The target is the acid stress-induced BolA-like protein IbaG/YrbA from Permianibacter.

Target sequence: MAISVEALQQRVQQAFPGDSVNATGDGYHFQLTVVSERFDGLRTVQRQQKVYAIVNDWIANGELHALTMKTLTPSEAAS

Starting antibody Fv, numbered sequentially along its heavy (H:) and light (L:) chains: VH: QVQLKESGPGLVAPSQSLSITCTVSGFSLTSSHIHWVRQPPGKGLEWLGVIYAGGNTAYNSALMSRVSISKDNSKSQVFLKMKSLQTDDTAMYYCARVPVVVGPQFIKNFYWGQGTSVTVSS VL: QAVVTQESALTTSPGETVTLTCRSSTGAASARNYANWVQEKPDHLFTGLIGGASNRVPGVPARFSGSLIGDKAALTITGAQTEDEAIYFCALDIRGELVFGGGTKLTVL

In silico complex, binder last:
Amino acid sequence: MAISVEALQQRVQQAFPGDSVNATGDGYHFQLTVVSERFDGLRTVQRQQKVYAIVNDWIANGELHALTMKTLTPSEAAS
Amino acid sequence: QVQLKESGPGLVAPSQSLSITCTVSGFSLTSSHIHWVRQPPGKGLEWLGVIYAGGNTAYNSALMSRVSISKDNSKSQVFLKMKSLQTDDTAMYYCARVPVVVGPQFIKNFYWGQGTSVTVSS
Amino acid sequence: QAVVTQESALTTSPGETVTLTCRSSTGAASARNYANWVQEKPDHLFTGLIGGASNRVPGVPARFSGSLIGDKAALTITGAQTEDEAIYFCALDIRGELVFGGGTKLTVL
């Protein structure tokens, strides 16, 4: 059973309190943008690993089927 | 080196059950999904189902009353069971791996086993 | 019940570019269908080529590429070789079930 956009939004937001989190999708393919100072100094793979860890149970159980993500610092998001 | 090898009974009588074991190496069953697919002689491919890295399953809705997939992560084995076999269940049976990978997007790359032949005949 | 349709056969020549297509009865193929392309050679040797519509499986020659064209998934072989003579299956994820097309027999003469 697939997750909802609301469930994805809420879980990721809880892991990034105070940060900009935007989740969209159609129930099968989801898009996620996370803007956080916590990404500063991290390479893209490290940022993605932090976000994936939040939803890994859904990935492992097939409930999160497809996810495209952007992981930006605030300065990267402003340019 | 990633390998998947199917082992099954070869010949099964009608109305009996089928058990096939997929033994894997070079990766962990906790980091990959395993699909089962069959190909009847002279025909195309038919998906039977999947066991996800976390242990949940999904099945071809046309076959789900007869098909069961399970695994033993510690033995690196995945099991396909089918009941009430008929002659049209004669096919090559394959297990196939889809890694659970971290990346910019999900990628469903299939790594196929060699297949095992099952004939259903009296 | 979803049906996935492919050309039954195509013929090409070494060095030419050929495109195989894959269509769903339930609507336009998109990224959410995770189009997969698989090559079958004798004796029942299956090799994954493309996953997620366009991602080449590691080790697959660069002449193979996948794309979405119009409402179809497509496999393009740029500069076909005689060893590419094979049957090519596509598969689409349709609401959590994997549905294979009937396969395209590619002849390289």
């Amino acid at each position: 059973m697939a997750i909802s956009v609301e469930a994805l939004q809420q879980r990721v937001q809880q892991a990034f309190p105070g940060d900009s989190v935007n989740a969209t999708g159609d129930g099968y393919h989801f898009q996620l943008t996370v803007v956080s100072e916590r990404f500063d100094g991290l390479r893209t793979v490290q940022r993605q690993q932090k976000v994936y860890a939040i939803v890994n149970d859904w990935i492992a159980n097939g409930e999160l089927h497809a996810l495209t993500m952007k992981t930006l610092t605030p300065s990267e998001a402003a340019s | 080196q990633v390998q998947l090898k199917e082992s099954g009974p070869g010949l099964v009588a009608p109305s009996q059950s089928l058990s096939i074991t997929c033994t894997v190496s070079g990766f962990s069953l906790t980091s990959s999904h395993i699909h089962w697919v069959r190909q009847p002689p002279g025909k195309g491919l038919e998906w039977l189902g999947v066991i996800y890295a976390g242990g949940n399953t999904a099945y071809n809705s046309a076959l789900m009353s007869r098909v069961s997939i399970s695994k033993d992560n510690s033995k690196s084995q995945v099991f396909l069971k089918m009941k009430s076999l008929q002659t049209d269940d004669t096919a090559m049976y394959y297990c196939a791996r889809v890694p659970v990978v971290v990346g910019p997007q999900f990628i469903k790359n299939f790594y196929w086993g060699q297949g095992t032949s099952v004939t259903v005949s009296s | 019940q979803a049906v996935v349709t492919q050309e039954s056969a195509l013929t090409t020549s070494p060095g030419e570019t050929v495109t195989l297509t894959c269509r769903s009865s339930t609507g336009a193929a998109s990224a959410r269908n995770y189009a997969n392309w698989v090559q079958e050679k004798p004796d029942h040797l299956f090799t994954g080529l493309i996953g997620g519509a366009s991602n080449r499986v590691p080790g697959v020659p660069a002449r193979f590429s996948g794309s979405l064209i119009g409402d179809k998934a497509a496999l393009t072989i740029t500069g076909a070789q005689t060893e590419d003579e094979a049957i090519y299956f596509c598969a689409l994820d349709i609401r959590g079930e994997l549905v294979f097309g009937g396969g395209t027999k590619l002849t390289v003469l």

Every structure and every gain or loss in binding described here comes from computation, and none has been checked by experiment.

## Candidate 1

What happens with H:phenylalanine 106 to isoleucine plus L:aspartate 93 to isoleucine? The pair is predicted to weaken binding, so the starting design remains the baseline. There, H:Phe106 in CDR-H3 rests against target Ile59 and Leu64 through Leu67, while L:Asp93 in CDR-L3 hydrogen-bonds to target His65. Isoleucine offers neither a broad ring nor a polar group, which may matter, but the candidate cannot be placed reliably on the target.

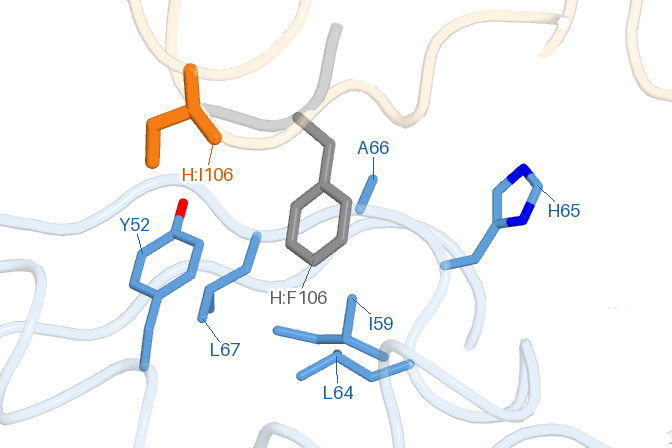
H:phenylalanine 106 to isoleucine is overlaid on the baseline pose, with the old side chain gray, the new one orange, and target residues including Ile59, His65 and Leu67 blue. The close-ups each come from a single predicted structure, whose polar contacts are dashed; a bond that most other predictions lack is treated as absent in the text.

## Candidate 2

How does H:proline 104 to leucine fare alongside L:tyrosine 34 to leucine? It is inferior by the score. H:Pro104 in CDR-H3 only grazes target Gln48, Tyr52, Leu67 and Met69, and L:Tyr34 in CDR-L1 lies against target Ala66. The new pose is uncertain, so neither leucine's contacts can be described.

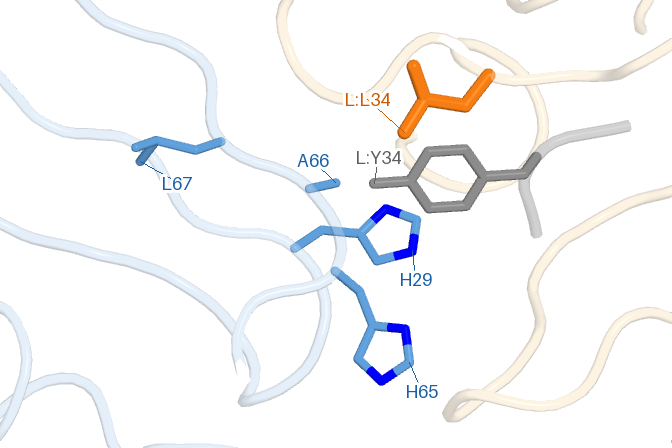
L:tyrosine 34 to leucine is shown with target His29, His65, Ala66 and Leu67.

## Candidate 3

What does H:proline 104 to methionine do alone? The replacement is computed to be unfavorable. Proline has little contact to lose, and methionine yields no dependable pose, so the contacts do not explain the result.

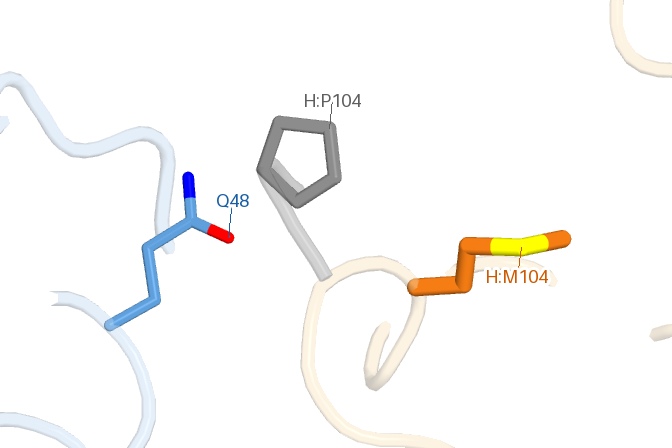
H:proline 104 to methionine is overlaid on the baseline pose near target Gln48.

## Candidate 4

What follows from L:tyrosine 34 to glutamate with L:arginine 95 to valine? The modelled interface deteriorates. In the baseline, L:Tyr34 meets target Ala66, and L:Arg95 in CDR-L3 leans on target Tyr28. Smaller side chains might cover these spots less well, though the candidate's placement is too uncertain to tell.

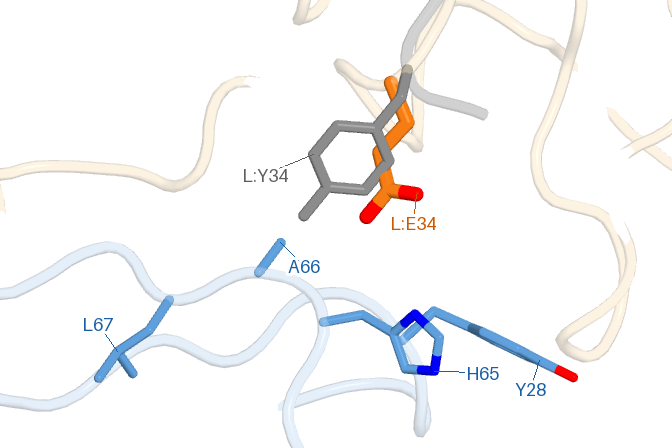
L:tyrosine 34 to glutamate appears with target Tyr28, His65, Ala66 and Leu67.

## Candidate 5

How do L:arginine 32 to leucine and L:aspartate 93 to glutamate affect the design? Predicted binding is about the same, and neither is kept. L:32 in CDR-L1 has no consistent target contact before or after. The longer L:Glu93 retains the hydrogen bond to target His65, packs against it and adds a backbone-mediated bond with target His29. L:Tyr34 also gains a bond to the backbone of target Leu67, yet these additions bring no clear advantage.

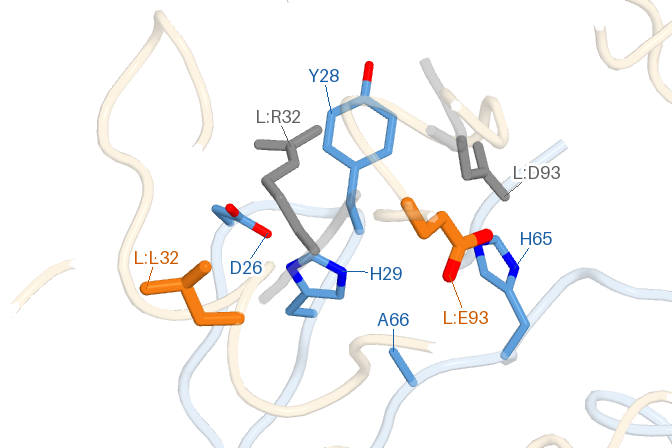
L:aspartate 93 to glutamate and L:arginine 32 to leucine are drawn with target Asp26, Tyr28, His29 and His65.

## Candidate 6

What is the effect of H:glycine 54 to aspartate? It is predicted to impair binding. H:Gly54 in CDR-H2 forms a backbone-to-backbone hydrogen bond with target Ala60. Such a close approach may leave little room for a side chain, although there is no trustworthy pose for the aspartate.

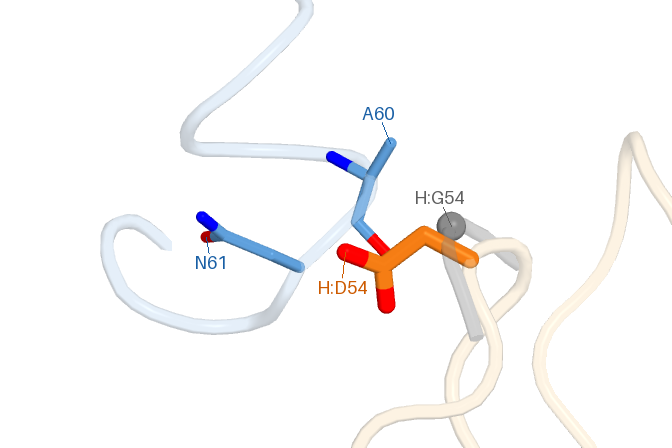
H:glycine 54 to aspartate is shown beside target Ala60 and Asn61.

## Candidate 7

Where does H:phenylalanine 106 to methionine lead when paired with L:tyrosine 34 to arginine? The combination is computed to be unfavorable. It removes aromatic rings that both touch target Ala66 and introduces a positive charge near a largely nonpolar patch. With the new arrangement unresolved, neither replacement can be singled out.

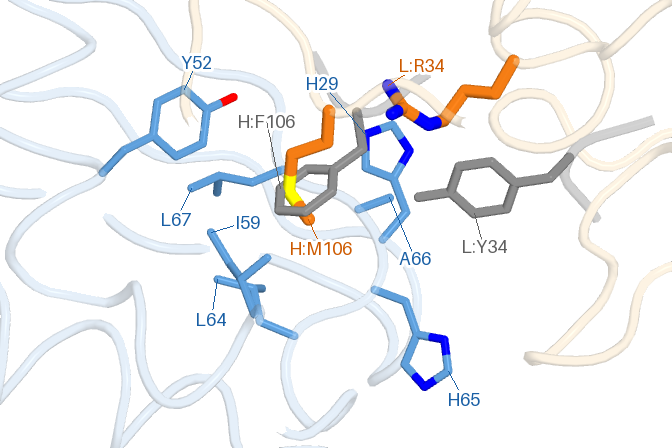
H:phenylalanine 106 to methionine and L:tyrosine 34 to arginine appear with target His29, Tyr52, Ile59 and Leu64 through Leu67.

## Candidate 8

What about H:glycine 54 to phenylalanine with L:aspartate 93 to glutamate? This candidate is far inferior by the score. No reliable pose shows what becomes of the original bonds to target Ala60 and His65. Since L:Glu93 is tolerated in candidate 5, suspicion falls on the bulky ring replacing glycine, though that replacement is not tested alone.

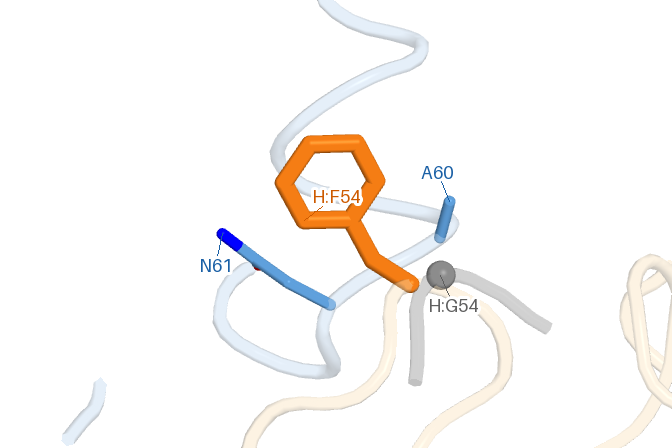
H:glycine 54 to phenylalanine is drawn near target Ala60 and Asn61.

## Candidate 9

How does H:phenylalanine 106 to methionine fare with H:lysine 108 to glutamine? The pair is predicted to strengthen binding and becomes the baseline. H:Met106 keeps the ring's packing partners and adds both packing and a backbone-mediated hydrogen bond with target Tyr52. H:Gln108, also in CDR-H3, only brushes target His65, as lysine does. A flexible nonpolar chain may fit better, or removing the positive charge may help; the two effects are not separated.

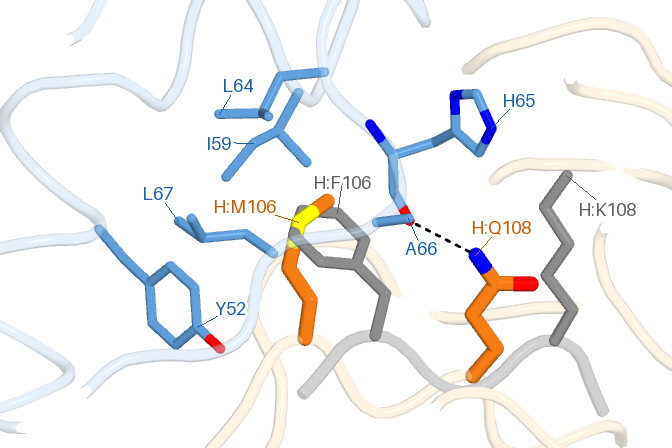
H:phenylalanine 106 to methionine and H:lysine 108 to glutamine are shown with target Tyr52, Ile59 and Leu64 through Leu67.

## Candidate 10

What comes of H:tyrosine 52 to arginine plus L:tyrosine 34 to alanine? The modelled interface deteriorates sharply. H:Tyr52 in CDR-H2 covers target Asn61 and Gly62. In this baseline, L:Tyr34 touches target His29, Ala66 and Leu67 and hydrogen-bonds to target Thr68. Alanine is probably too small to span that surface, but both rings go at once and the resulting pose is unclear.

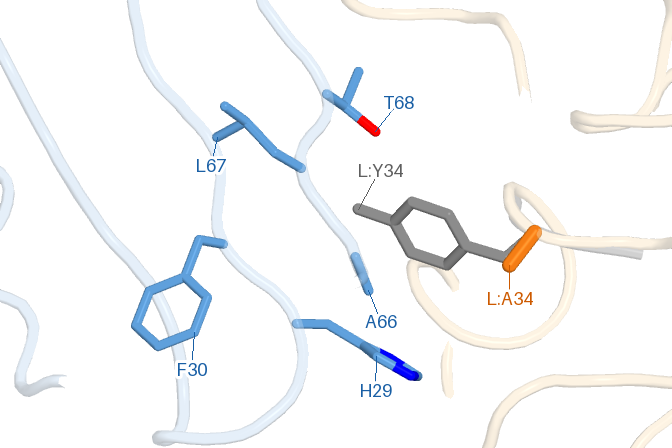
L:tyrosine 34 to alanine is overlaid on the baseline pose with target His29, Phe30 and Ala66 through Thr68.

## Candidate 11

What results from H:alanine 53 to arginine with L:tyrosine 34 to phenylalanine? Binding is predicted to improve greatly, and both replacements enter the baseline. In CDR-H2, H:Arg53 still packs against target Ala60 but trades alanine's backbone bond there for a hydrogen bond to target Asn56. L:Phe34 gives up the bonds to target Thr68 and lies against it, along with target His29, Ala66 and Leu67.

The binder also shifts: H:Gln105 and H:Met106 lose backbone-mediated bonds with target Tyr52, and H:Met106 leaves target Ile59. Arginine's reach, the ring's packing and the new pose could each contribute.

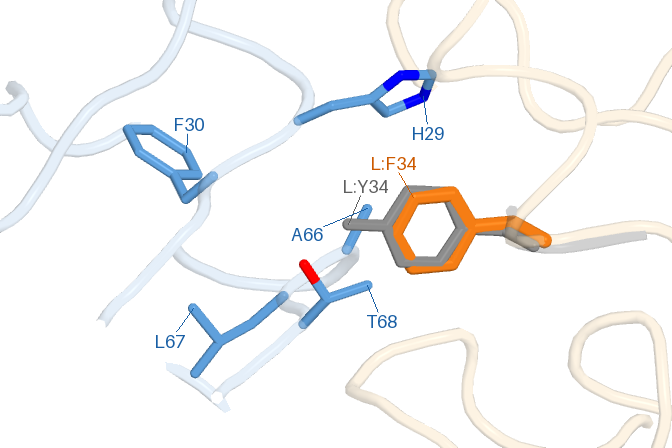
L:tyrosine 34 to phenylalanine appears with target His29, Phe30 and Ala66 through Thr68.

## Candidate 12

How does the design respond to H:valine 102 to isoleucine? It is level by the score, so valine stays. H:Val102 in CDR-H3 contacts target Tyr52, Ile59 and His65 and shares a backbone hydrogen bond with that histidine. The larger isoleucine also reaches target Leu64 and Leu67 but loses the bond, so the changes may cancel.

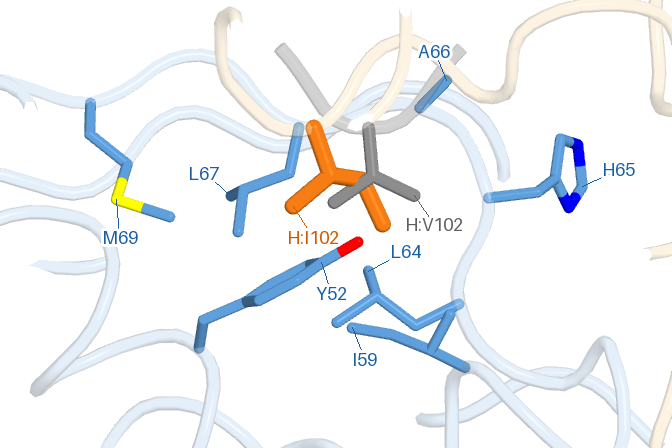
H:valine 102 to isoleucine is drawn among target Tyr52, Ile59, Leu64, His65 and Leu67.

## Candidate 13

What do H:asparagine 56 to tyrosine and L:arginine 95 to tyrosine do together? They are computed to be highly unfavorable. H:Asn56 in CDR-H2 hydrogen-bonds to the backbone of target Asn61, whereas tyrosine merely rests against that residue. L:Tyr95 scarcely meets target Tyr28, where arginine packs. Either loss could account for the outcome.

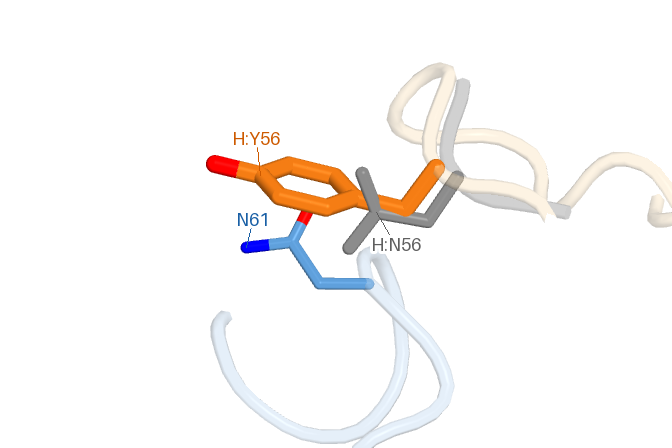
H:asparagine 56 to tyrosine is shown next to target Asn61.

## Candidate 14

What happens when H:arginine 53 to alanine accompanies H:valine 102 to proline? Binding is predicted to weaken. Alanine recovers its backbone bond with target Ala60 but forfeits arginine's bond to target Asn56. Proline, which has no backbone NH to donate, loses valine's packing and its bond to target His65, and only skims target Gln49. The binder repositions, bringing H:Val100 onto target Ile59 and H:Met106 onto target Ile59 and Leu64, apparently without making up the difference.

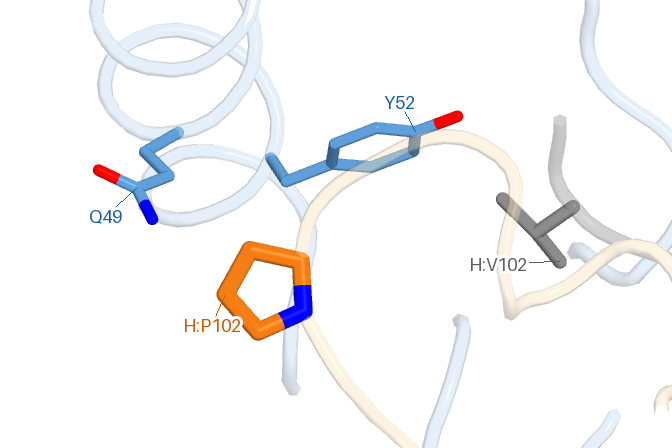
H:valine 102 to proline appears near target Gln49 and Tyr52, with the baseline binder overlaid on the new pose.

## Candidate 15

How does H:tyrosine 52 to valine work with H:glycine 103 to asparagine? The pair is predicted to impair binding severely. Valine still touches target Asn61 and Gly62, as tyrosine does. In CDR-H3, however, glycine's backbone bond with target Leu67 disappears, and asparagine finds no lasting contact. Glycine may let the loop approach this strand closely, though losing the ring could also matter.

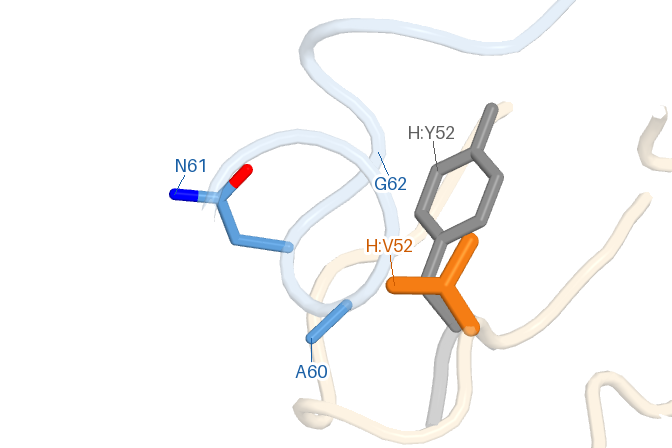
H:tyrosine 52 to valine is drawn with target Ala60, Asn61 and Gly62.

## Candidate 16

What does H:proline 104 to aspartate do alone? It is superior by the score and joins the baseline. Proline only brushes target Gln48 and Tyr52, while aspartate packs against that glutamine and forms both side-chain and backbone-mediated hydrogen bonds with it. A short acceptor plausibly suits the glutamine's amide, a partnership that the leucine and methionine side chains tried on the starting design cannot offer.

Elsewhere, H:Tyr52 gains a bond to target His65, and L:Ser30 switches its bond from target His29 to Asp26. L:Asp93 exchanges a backbone-mediated bond with target His29 for packing, and L:Phe34 leaves target Leu67.

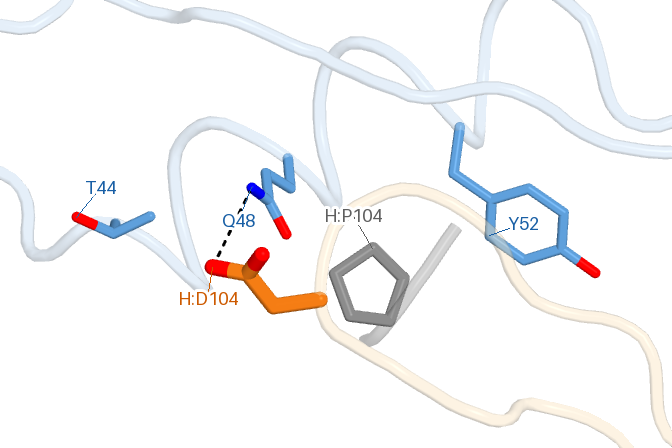
H:proline 104 to aspartate is shown with target Thr44, Gln48 and Tyr52.

## Candidate 17

What follows from H:aspartate 104 to glutamate plus H:isoleucine 107 to arginine? The modelled interface deteriorates greatly. Glutamate touches target Thr44 and Gln48 and keeps the backbone-mediated bond with the latter, but loses the side-chain bond. H:Ile107 in CDR-H3 lies against target Tyr52, whereas arginine has no stable partner.

Bonds from H:His33 to target Ile59 and from L:Ser30 to target Asp26 also vanish, though H:Asn56 and L:Arg95 gain packing. The acid may be too long, the lost nonpolar contact may be costly, or both.

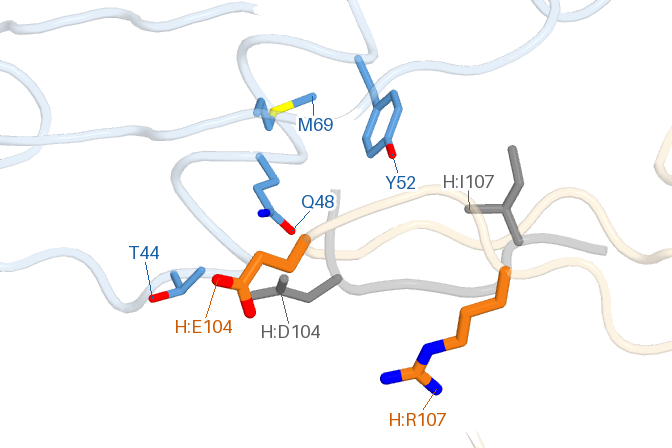
H:aspartate 104 to glutamate and H:isoleucine 107 to arginine appear with target Thr44, Gln48, Tyr52 and Met69.

## Candidate 18

How do H:tyrosine 52 to arginine and H:threonine 57 to phenylalanine compare with the baseline? They are far inferior by the score. Arginine keeps contact with target Gly62 but loses tyrosine's packing against target Asn61 and its bond to target His65. In CDR-H2, threonine's faint touch on target Met1 gives way to no consistent contact. Other contacts rearrange, with L:Asp93 no longer packing against target His65. The lost tyrosine contacts are a plausible cause, but are not isolated.

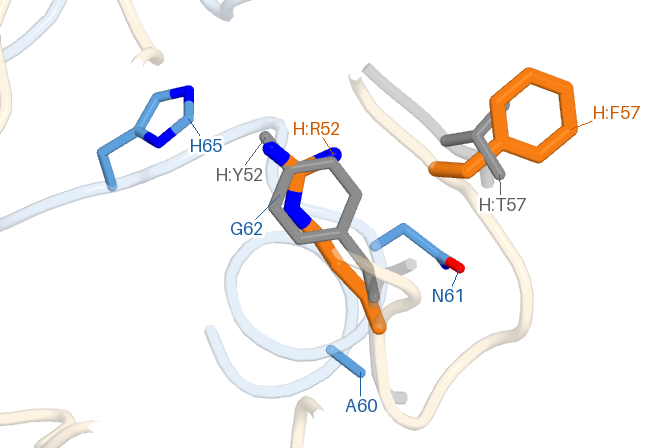
H:tyrosine 52 to arginine and H:threonine 57 to phenylalanine are drawn with target Ala60, Asn61, Gly62 and His65.

## What the predictions favor

Candidate 16 is the best design overall, with predicted binding far stronger than at the start. It carries H:Arg53, H:Asp104, H:Met106, H:Gln108 and L:Phe34.

Final sequences: VH: QVQLKESGPGLVAPSQSLSITCTVSGFSLTSSHIHWVRQPPGKGLEWLGVIYRGGNTAYNSALMSRVSISKDNSKSQVFLKMKSLQTDDTAMYYCARVPVVVGDQMIQNFYWGQGTSVTVSS VL: QAVVTQESALTTSPGETVTLTCRSSTGAASARNFANWVQEKPDHLFTGLIGGASNRVPGVPARFSGSLIGDKAALTITGAQTEDEAIYFCALDIRGELVFGGGTKLTVL

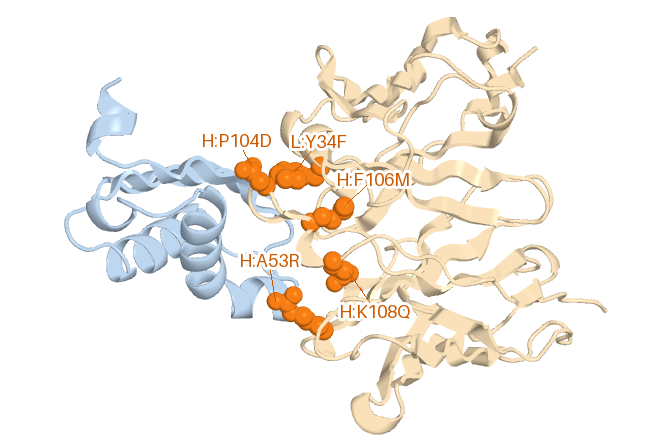
The whole final complex shows the target in pale blue, the binder in pale orange and the side chains that differ from the start as orange spheres.

In CDR-H3, the predictions favor a short hydrogen-bonding side chain at H:104 facing target Gln48; aspartate there is the only gain traced to a single replacement. They also favor nonpolar H:Val102 and H:Ile107 against target Tyr52, and H:Gly103 against the backbone of target Leu67. H:Met106 and H:Gln108 help as a pair, although neither is a main contact in the final model.

Around target Ile59 through Gly62, the favored arrangement has aromatic H:Tyr52, compact H:Gly54, and polar H:His33 and H:Asn56 bonding to the target backbone, while H:Arg53 reaches target Tyr52 and Asn56. The light chain supplies a ring at L:34 over target His29, Ala66 and Thr68, an acid at L:93 for target His65, and L:Ser30 for target Asp26.

The predictions argue against adding a side chain at H:54 or a large nonpolar one at H:104. On the less certain evidence of paired replacements, they also discourage removing the rings at H:52 and L:34, replacing H:Gly103, H:Asn56 or L:Arg95, and placing proline at H:102 or arginine at H:107.